# Design review: a helical minibinder for an Rrf2 family regulator

The target is an Rrf2 family transcriptional regulator from an Alphaproteobacteria bacterium, possibly a single domain of it.

Target sequence: MKYVNPIVARQRAPMNVFNQTAEYALRVMAYLATIEGDRQVRSAEISTKARIPRHYVSKVLRRLVVAGLVDSRRGRGGGFQLARPPSTIHFIDILEATDFNADDRHCAFGLESCNAKAPCPLHPAWTELTRCVIEWANVTTLEAVQPDGVVPSIPPAQVSQG

The site combines a largely hydrophobic helical surface with neighboring loops. The starting binder has 81 residues in three helices and meets this site mainly through helices 1 and 3.

Starting binder: SSLNLKLLKKMLELLEEMAKNGVVDKEDGEKFRKFMEEQAEKYMGSKPLFALFMFFMVVPFMRFIEKVREEIKKKKKKKKG

Folding the sequences together gives this model.
């Protein structure tokens, strides 16, 4: 039986668990958390150190500034820095700045036959994972990344190819 | 820290269910699982490094899920075309 509900589909927000903007935002915040003192960091340095394309880093920084996570200062000697201590910044704050949507009522895989009323075999495991991600993001702060001062390399998308 | 281990377990459980249901190739799923377990073991002795690892493993895992989702969409289009 195929799922056909055009009115309900129009009213639902699409599932947006993680996108590229969220990944880059997490990298920016992790890098800024390693900066000592009141040093302002220019977008070019952030692009290089966090490995984010130059055009994309500006979009990410703007969202983080609007969300109150990053302070921006114009002029000579200006740049970017964390707006508040890392211990007060939860990962959920960063995800929400990037339009993160953890609605677990929709199928992560986009299968028309999978929804809350007719779940596929993956739906319970996906729902549990999503709930865990939110719980983890609510309690984990940016302070967790500070003791090392290292921004790790992101594994390639095809790590599973071995 | 128990939350980090719980999250890792849930990611591995979903990966296993995907392989069981033919959503992902069993060999590829096993390689990803081994990678995740090796990285977790490598960093388990340091709470800050383990938290950082879990942070950066969640993002690659979710991108892997999106890649699988796109492959499902691509197969639908090829059947129609």
């Amino acid at each position: 039986m195929k799922y056909v509900n055009p009115i309900v589909a129009r009213q639902r927000a699409p599932m947006n668990v993680f996108n590229q903007t969220a990944e880059y935002a997490l990298r920016v915040m992790a890098y800024l958390a390693t900066i000592e003192g009141d040093r302002q960091v220019r977008s070019a340095e952030i692009s290089t150190k966090a490995r984010i394309p130059r055009h994309y880093v500006s979009k990410v920084l703007r969202r983080l500034v609007v969300a109150g996570l990053v302070d921006s200062r114009r002029g000579r000697g200006g740049g970017f820095q964390l707006a508040r201590p890392p211990s007060t910044i939860h990962f959920i704050d960063i995800l929400e700045a990037t339009d993160f949507n953890a609605d677990d009522r929709h199928c992560a895989f986009g299968l028309e036959s999978c929804n809350a009323k007719a779940p596929c075999p993956l739906h319970p495991a996906w729902t549990e994972l999503t709930r865990c991600v939110i719980e983890w993001a609510n309690v984990t702060t940016l302070e967790a990344v500070q003791p090392d001062g290292v921004v790790p390399s992101i594994p390639p998308a095809q790590v599973s190819q071995g | 820290s128990s939350l980090n281990l719980k999250l890792l377990k849930k990611m591995l459980e979903l990966l296993e269910e995907m392989a069981k249901n033919g959503v992902v190739d069993k060999e590829d799923g096993e390689k990803f699982r081994k990678f995740m377990e090796e990285q977790a073991e490598k960093y388990m002795g340091s709470k800050p490094l383990f938290a950082l690892f879990m942070f950066f493993m969640v993002v690659p895992f979710m991108r892997f899920i999106e890649k699988v989702r796109e492959e499902i969409k691509k197969k639908k289009k090829k059947k129609k075309g």

All structures here are computed, and every verdict on binding is a prediction from a modeled interface, not a measurement. Each mutant is made from the current lead, the best design so far, and compared with it. Substitutions always refer to the binder.

## Helix 3 and the start of helix 1

R63D reverses a charge in helix 3, where the arginine forms a salt bridge with target E23. By the model, the mutant is more likely to bind, and it becomes the current lead. The binder repositions, and D63 lies against target V17 and F18, hydrogen bonding to the F18 backbone. A short carboxylate can accept a hydrogen bond from a backbone amide, so it may suit this loop better than a long arginine.

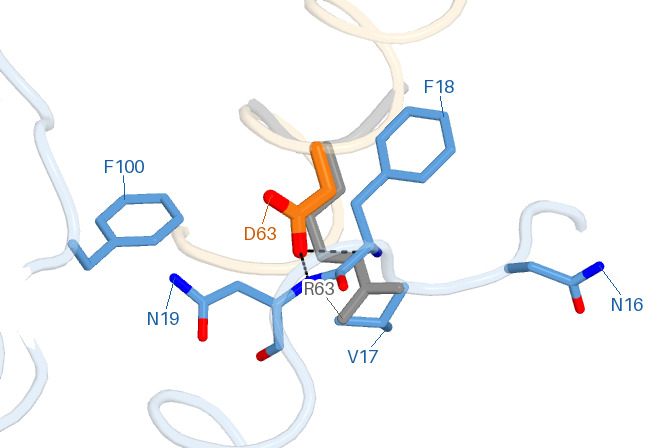
R63D near target V17, F18 and N19, with the old binder laid onto the new pose; in close-ups the old side chain is gray, the new one orange and target residues blue. Each close-up shows one of several predicted models, with close polar atoms joined by dashes; the text follows the consensus of the predictions, so the two can differ.

N4L/K10M makes helix 1 more hydrophobic. Binder N4 hydrogen bonds to target W136, while K10 rests against target E128, L129 and C132. Predicted binding becomes far less likely. The model cannot place this mutant reliably, so its contacts are unknown. Leucine cannot make the asparagine's hydrogen bond and methionine lacks the lysine's charge; either loss could matter.

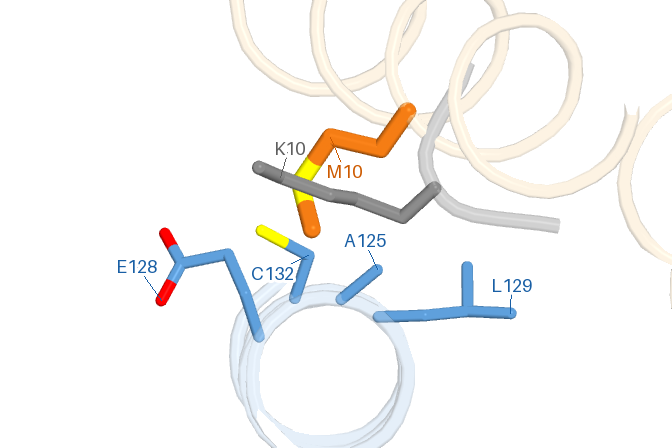
K10M beside target A125, E128, L129 and C132.

P48E replaces a proline at the start of helix 3 that touches target V150. This mutant is less likely to bind, by the model. The binder moves and the glutamate only grazes target A144. A negative charge may be unwelcome near target D148, though the contacts show no such repulsion.

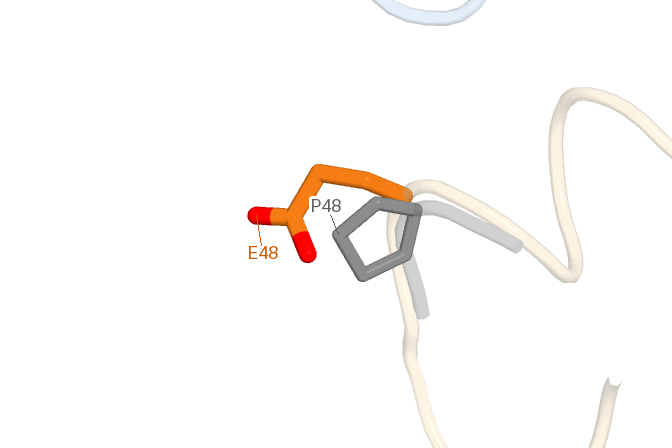
P48E, with the old binder laid onto the new pose and no target residue close enough to draw.

K31Y/I72L changes a helix 2 lysine with no lasting target contact and a helix 3 isoleucine that leans on target F109. The model rates binding as less likely. Y31 stays clear of the target and L72 still meets F109, but in the altered pose binder F56 loses target A30 and binder V59 loses target L26. Neither substitution obviously explains that.

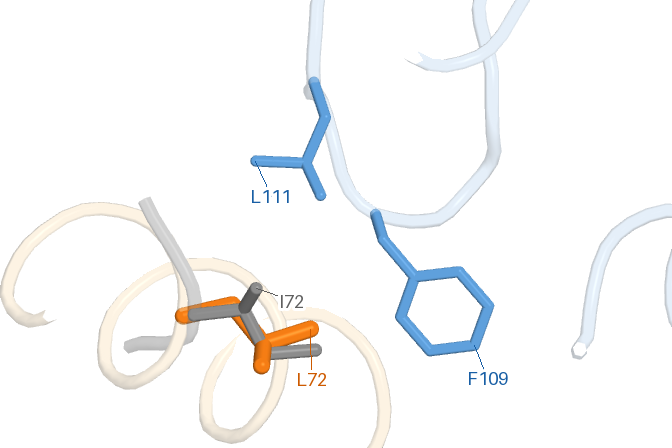
I72L near target F109 and L111, with the old binder laid onto the new pose.

M54A/I72E trims a helix 3 methionine that brushes target W136 and puts a charge in place of the isoleucine at target F109. The predicted chance of binding falls. A54 settles against W136, E72 finds no regular partner, and binder F55 slips off target L142 and V145. The lost hydrophobic packing may be responsible, but the substitutions cannot be separated.

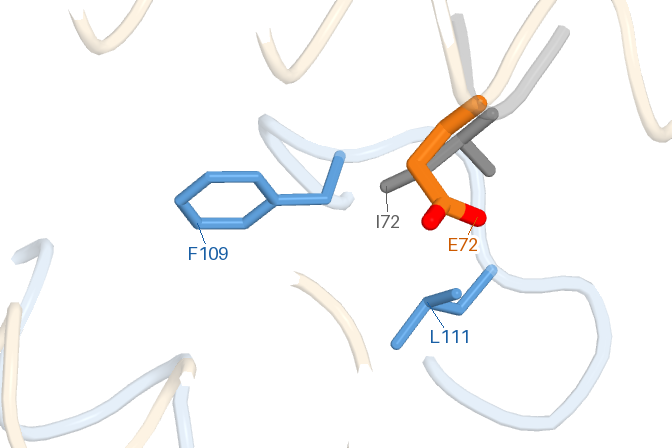
I72E near target F109 and L111, with the old binder laid onto the new pose.

## The middle of helix 1 and the body of helix 3

L14F/K67L enlarges a helix 1 leucine that touches target F109, A125 and W126, and replaces a helix 3 lysine that just reaches target M15. The model finds this mutant more likely to bind, so both substitutions join R63D in the current lead. In an adjusted pose, F14 keeps the leucine's partners and adds target L122 and L129, while L67 meets target F18. Both plausibly bury more hydrophobic surface, and neither can be credited alone.

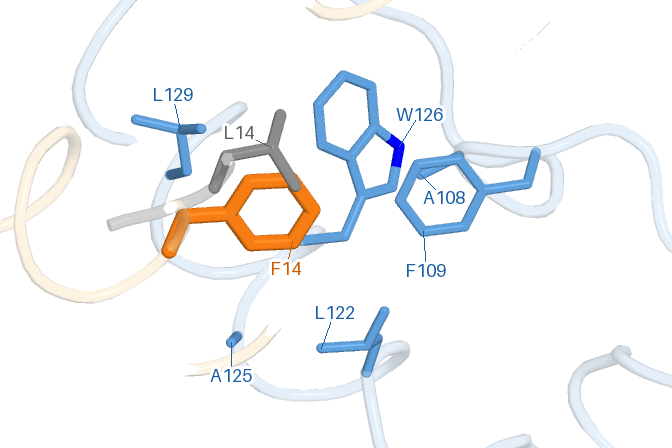
L14F among target F109, L122, A125, W126 and L129.

L49W/L67I alters two helix 3 leucines, the first in glancing contact with target P152 and the second against target F18. Binding is less likely in the model. W49 has no consistent partner, and I67 leaves F18 to skim target Y3, P6 and A9. As the binder moves, its F55 loses target F91 and L142. The bulky tryptophan or the differently branched isoleucine could be unsettling the helix.

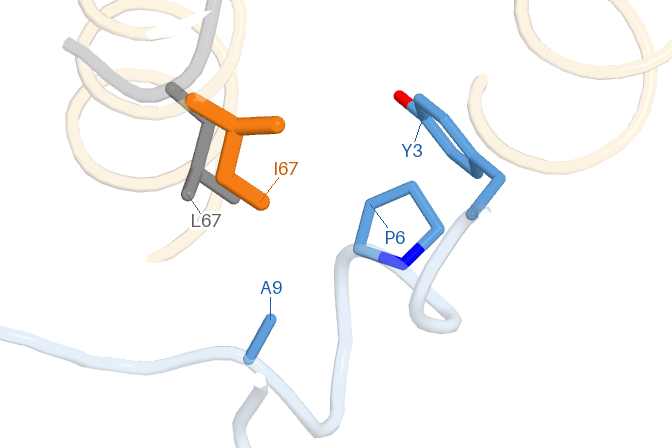
L67I near target Y3, P6 and A9, with the old binder laid onto the new pose.

V59K lengthens and charges a helix 3 valine that sits against target N19, E23 and L26. By the model, this makes the design less likely to bind. The lysine lies against target F18 instead, and the binder rearranges, taking its F55 away from target L142 and V145 and its F56 away from target A30. The space probably suits a compact, uncharged side chain, despite the nearby glutamate.

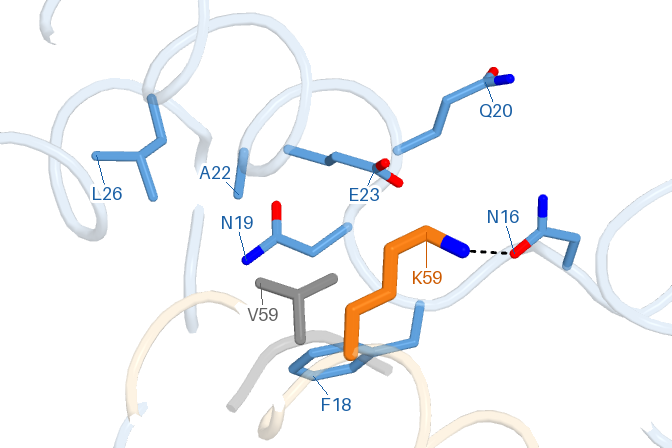
V59K near target F18, N19, E23 and L26.

M54S/F61Y introduces hydroxyl groups into helix 3, where the methionine lightly touches target W136 and the phenylalanine meets target L129. The mutant is predicted to be much less likely to bind. The new residues keep those same partners, but the pose changes, and again binder F55 loses target L142 and V145 and binder F56 loses target A30. Polar groups may be costly in these hydrophobic surroundings, or shortening position 54 may remove support for the helix.

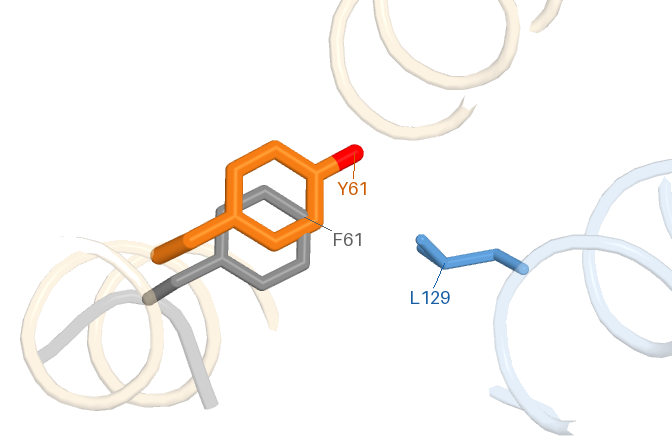
F61Y beside target L129.

## Helix 3 and the loops beside it

P48K/L52I changes the first turns of helix 3. In the current lead, the proline makes faint contact with target A144, and the leucine touches target V145 and P152. Modeled binding becomes more likely, and both substitutions are carried forward. K48 hydrogen bonds to the backbone of target Q146, while I52 keeps V145 and gives up P152. Lysine can donate to an exposed backbone carbonyl, which is a plausible benefit, although the isoleucine may contribute too.

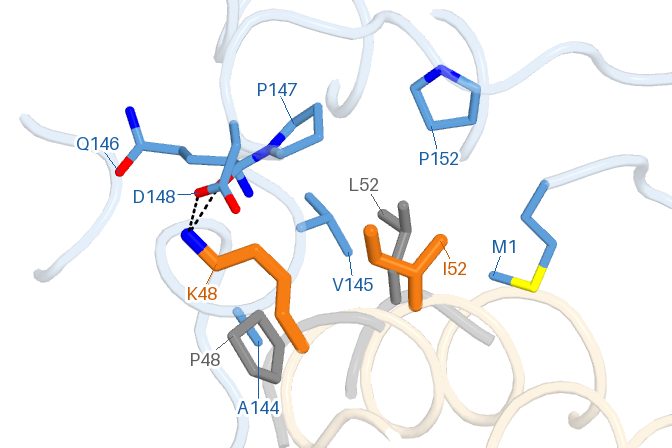
L52I and P48K near target A144, V145, Q146 and P152.

V59K/G81S pairs lysine at position 59 with a change to the binder's last residue. The valine now touches target N19, E23 and F100; the glycine has no stable contact. The model makes this mutant far less likely to bind. K59 meets target A22, and binder D63 loses its hydrogen bond to target N19, while binder E66 gains a salt bridge with target R105. Since S81 stays off the target, the lysine is the likelier cause.

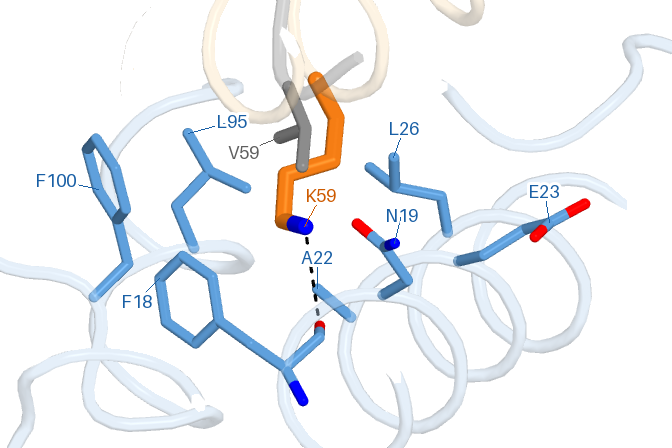
V59K near target N19, A22, E23 and F100.

V59K/I72A replaces the same valine, at target N19, E23 and F100, and shortens the isoleucine on target F109. The predicted likelihood of binding drops sharply. K59 touches target F18 and forms a salt bridge with E23, while A72 no longer holds F109. The binder shifts, its V58 leaves target F91, and its D63 again loses the hydrogen bond to N19. The new charge pair apparently cannot pay for the disruption around it.

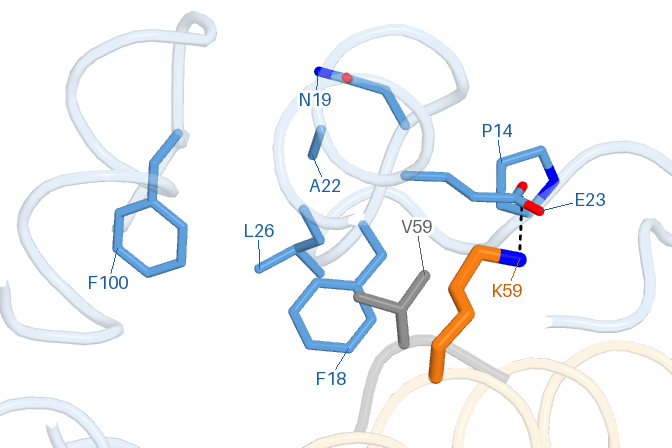
V59K near target F18, N19, E23 and F100.

F56L shrinks a helix 3 aromatic that spans target L26, R27, A30, P152 and I154. By the model, binding is far less likely. The leucine retains only I154, and the hydrogen bond from binder D63 to target N19 disappears. This lone substitution suggests that the ring's breadth is needed to bridge the target's helix and loop.

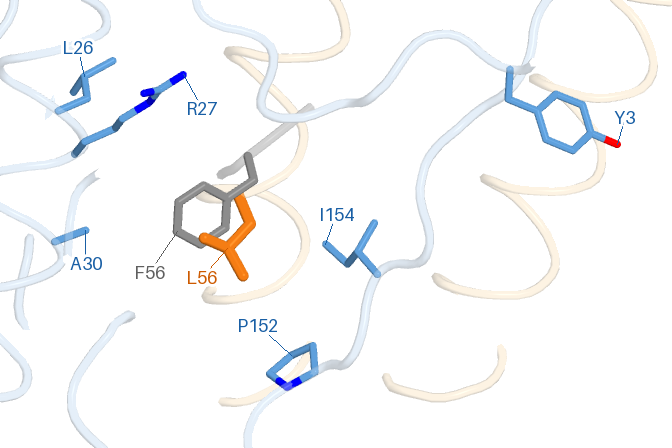
F56L among target L26, R27, A30, P152 and I154.

## The aromatic contacts and the edges of helix 3

P60H/K73E changes two helix 3 residues that have no persistent contact with the target. The mutant is about as likely to bind, by the model, and the current lead stays. H60 just reaches target N19 and E73 remains free. The pose changes, with binder F55 trading target L142 and V145 for A22 and I94, so gains and losses may cancel.

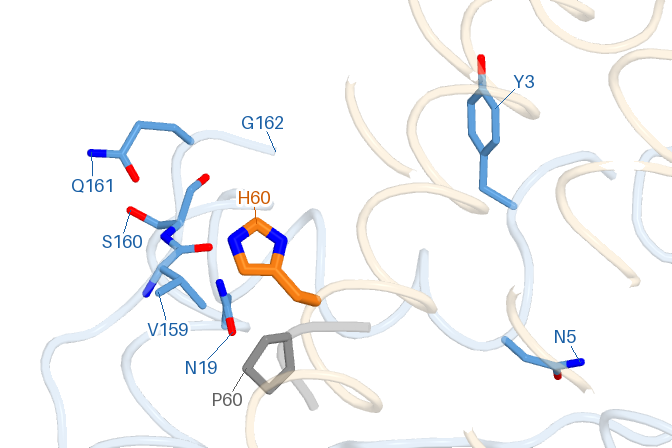
P60H near target Y3, N19 and Q161.

F14Q/R69F replaces the helix 1 ring that covers target L122, A125, W126 and L129, along with a helix 3 arginine that lies against target A108 and F109 and hydrogen bonds to the A108 backbone. Binding becomes much less likely in the prediction, and no dependable arrangement of the complex emerges. Glutamine is a polar replacement in a hydrophobic patch, and phenylalanine cannot supply the arginine's hydrogen bond, so either could be responsible.

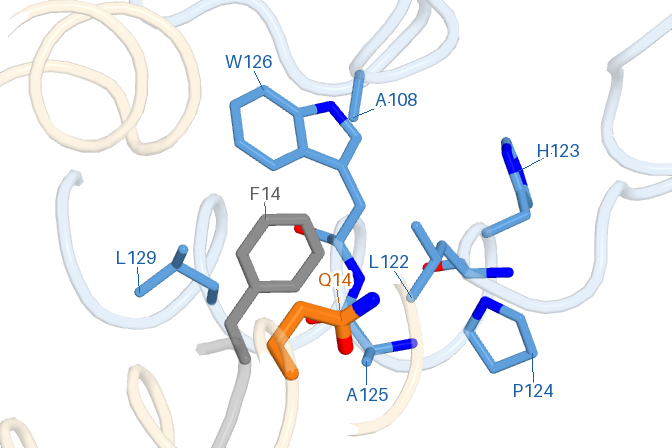
F14Q near target L122, A125, W126 and L129, with the mutant laid onto the earlier design's pose.

I72A, on its own, shortens the helix 3 isoleucine that touches target F109. The modeled likelihood of binding is essentially unchanged, and the substitution is not kept. A72 loses F109, and binder F56 loses target I154. The isoleucine's contact therefore seems dispensable in this lead, which points to the lysine as the main problem in V59K/I72A.

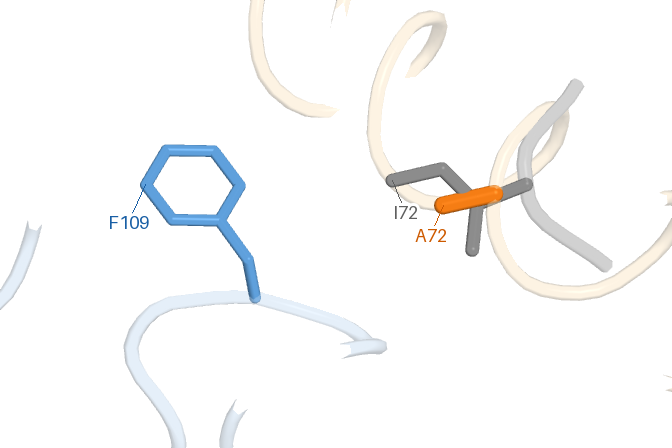
I72A beside target F109.

F55W/M57L enlarges the helix 3 ring that sits among target L26, F91, L142 and V145, and replaces a methionine with no regular target contact. The model sees little difference in the chance of binding, so the current lead stands. W55 keeps those partners and adds target I94, T140 and T141, while L57 stays off the target. The pocket appears to accept a larger ring, but the pair brings no clear predicted gain.

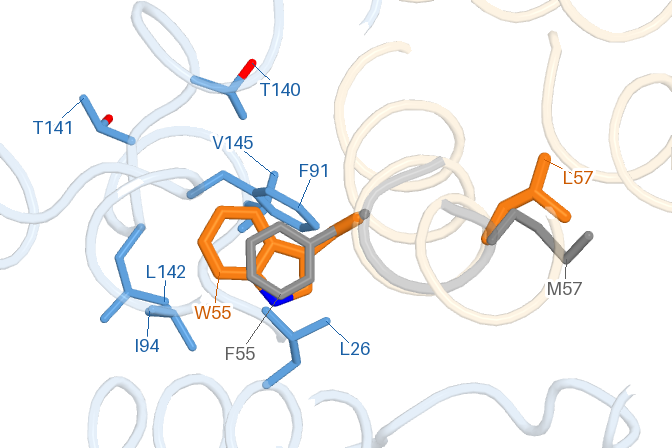
F55W/M57L with target L26, F91, I94, T140, T141, L142 and V145.

## The whole interface

The best design carries L14F/P48K/L52I/R63D/K67L. By the model, it is far more likely to bind than the starting binder, and its interface is predicted with confidence.

Final binder: SSLNLKLLKKMLEFLEEMAKNGVVDKEDGEKFRKFMEEQAEKYMGSKKLFAIFMFFMVVPFMDFIELVREEIKKKKKKKKG

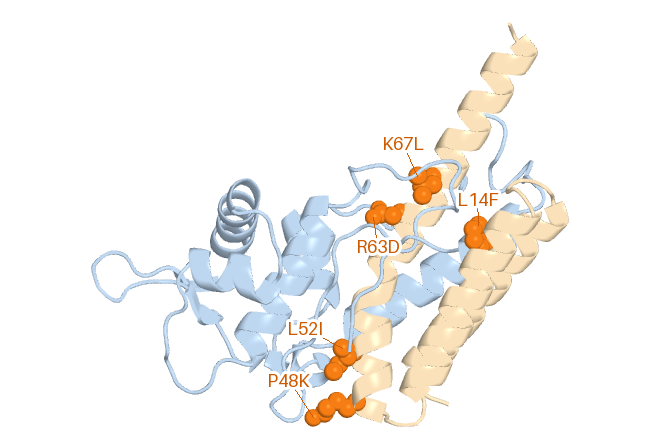
The final complex, with the target pale blue, the binder pale orange and side chains that differ from the start as orange spheres.

The predictions favor a hydrophobic center along helix 3. Binder position 56 wants a broad aromatic between target L26 and I154, and position 55 takes phenylalanine or tryptophan against target F91, L142 and V145. Position 59 does best with its compact valine: every mutant with lysine there is less likely to bind in the model, even with a salt bridge. Paired substitutions also support phenylalanine at binder position 14 against target W126 and L129, and leucine at 67 against target F18.

Around that center, the model favors polar side chains that reach the target's backbone. Binder D63 hydrogen bonds to target N19 and is preferred to arginine despite the like charge of nearby target E23. Binder K48, introduced with I52, reaches target Q146, whereas glutamate at 48 fares worse than proline. Binder N4, K10, M54, F61 and R69 are best kept for now, although each is tested only in a pair. Positions 57, 60, 72 and 73 tolerate at least one alternative. Above all, the predictions argue against shrinking the ring at 56 or crowding position 59 with a long, charged side chain.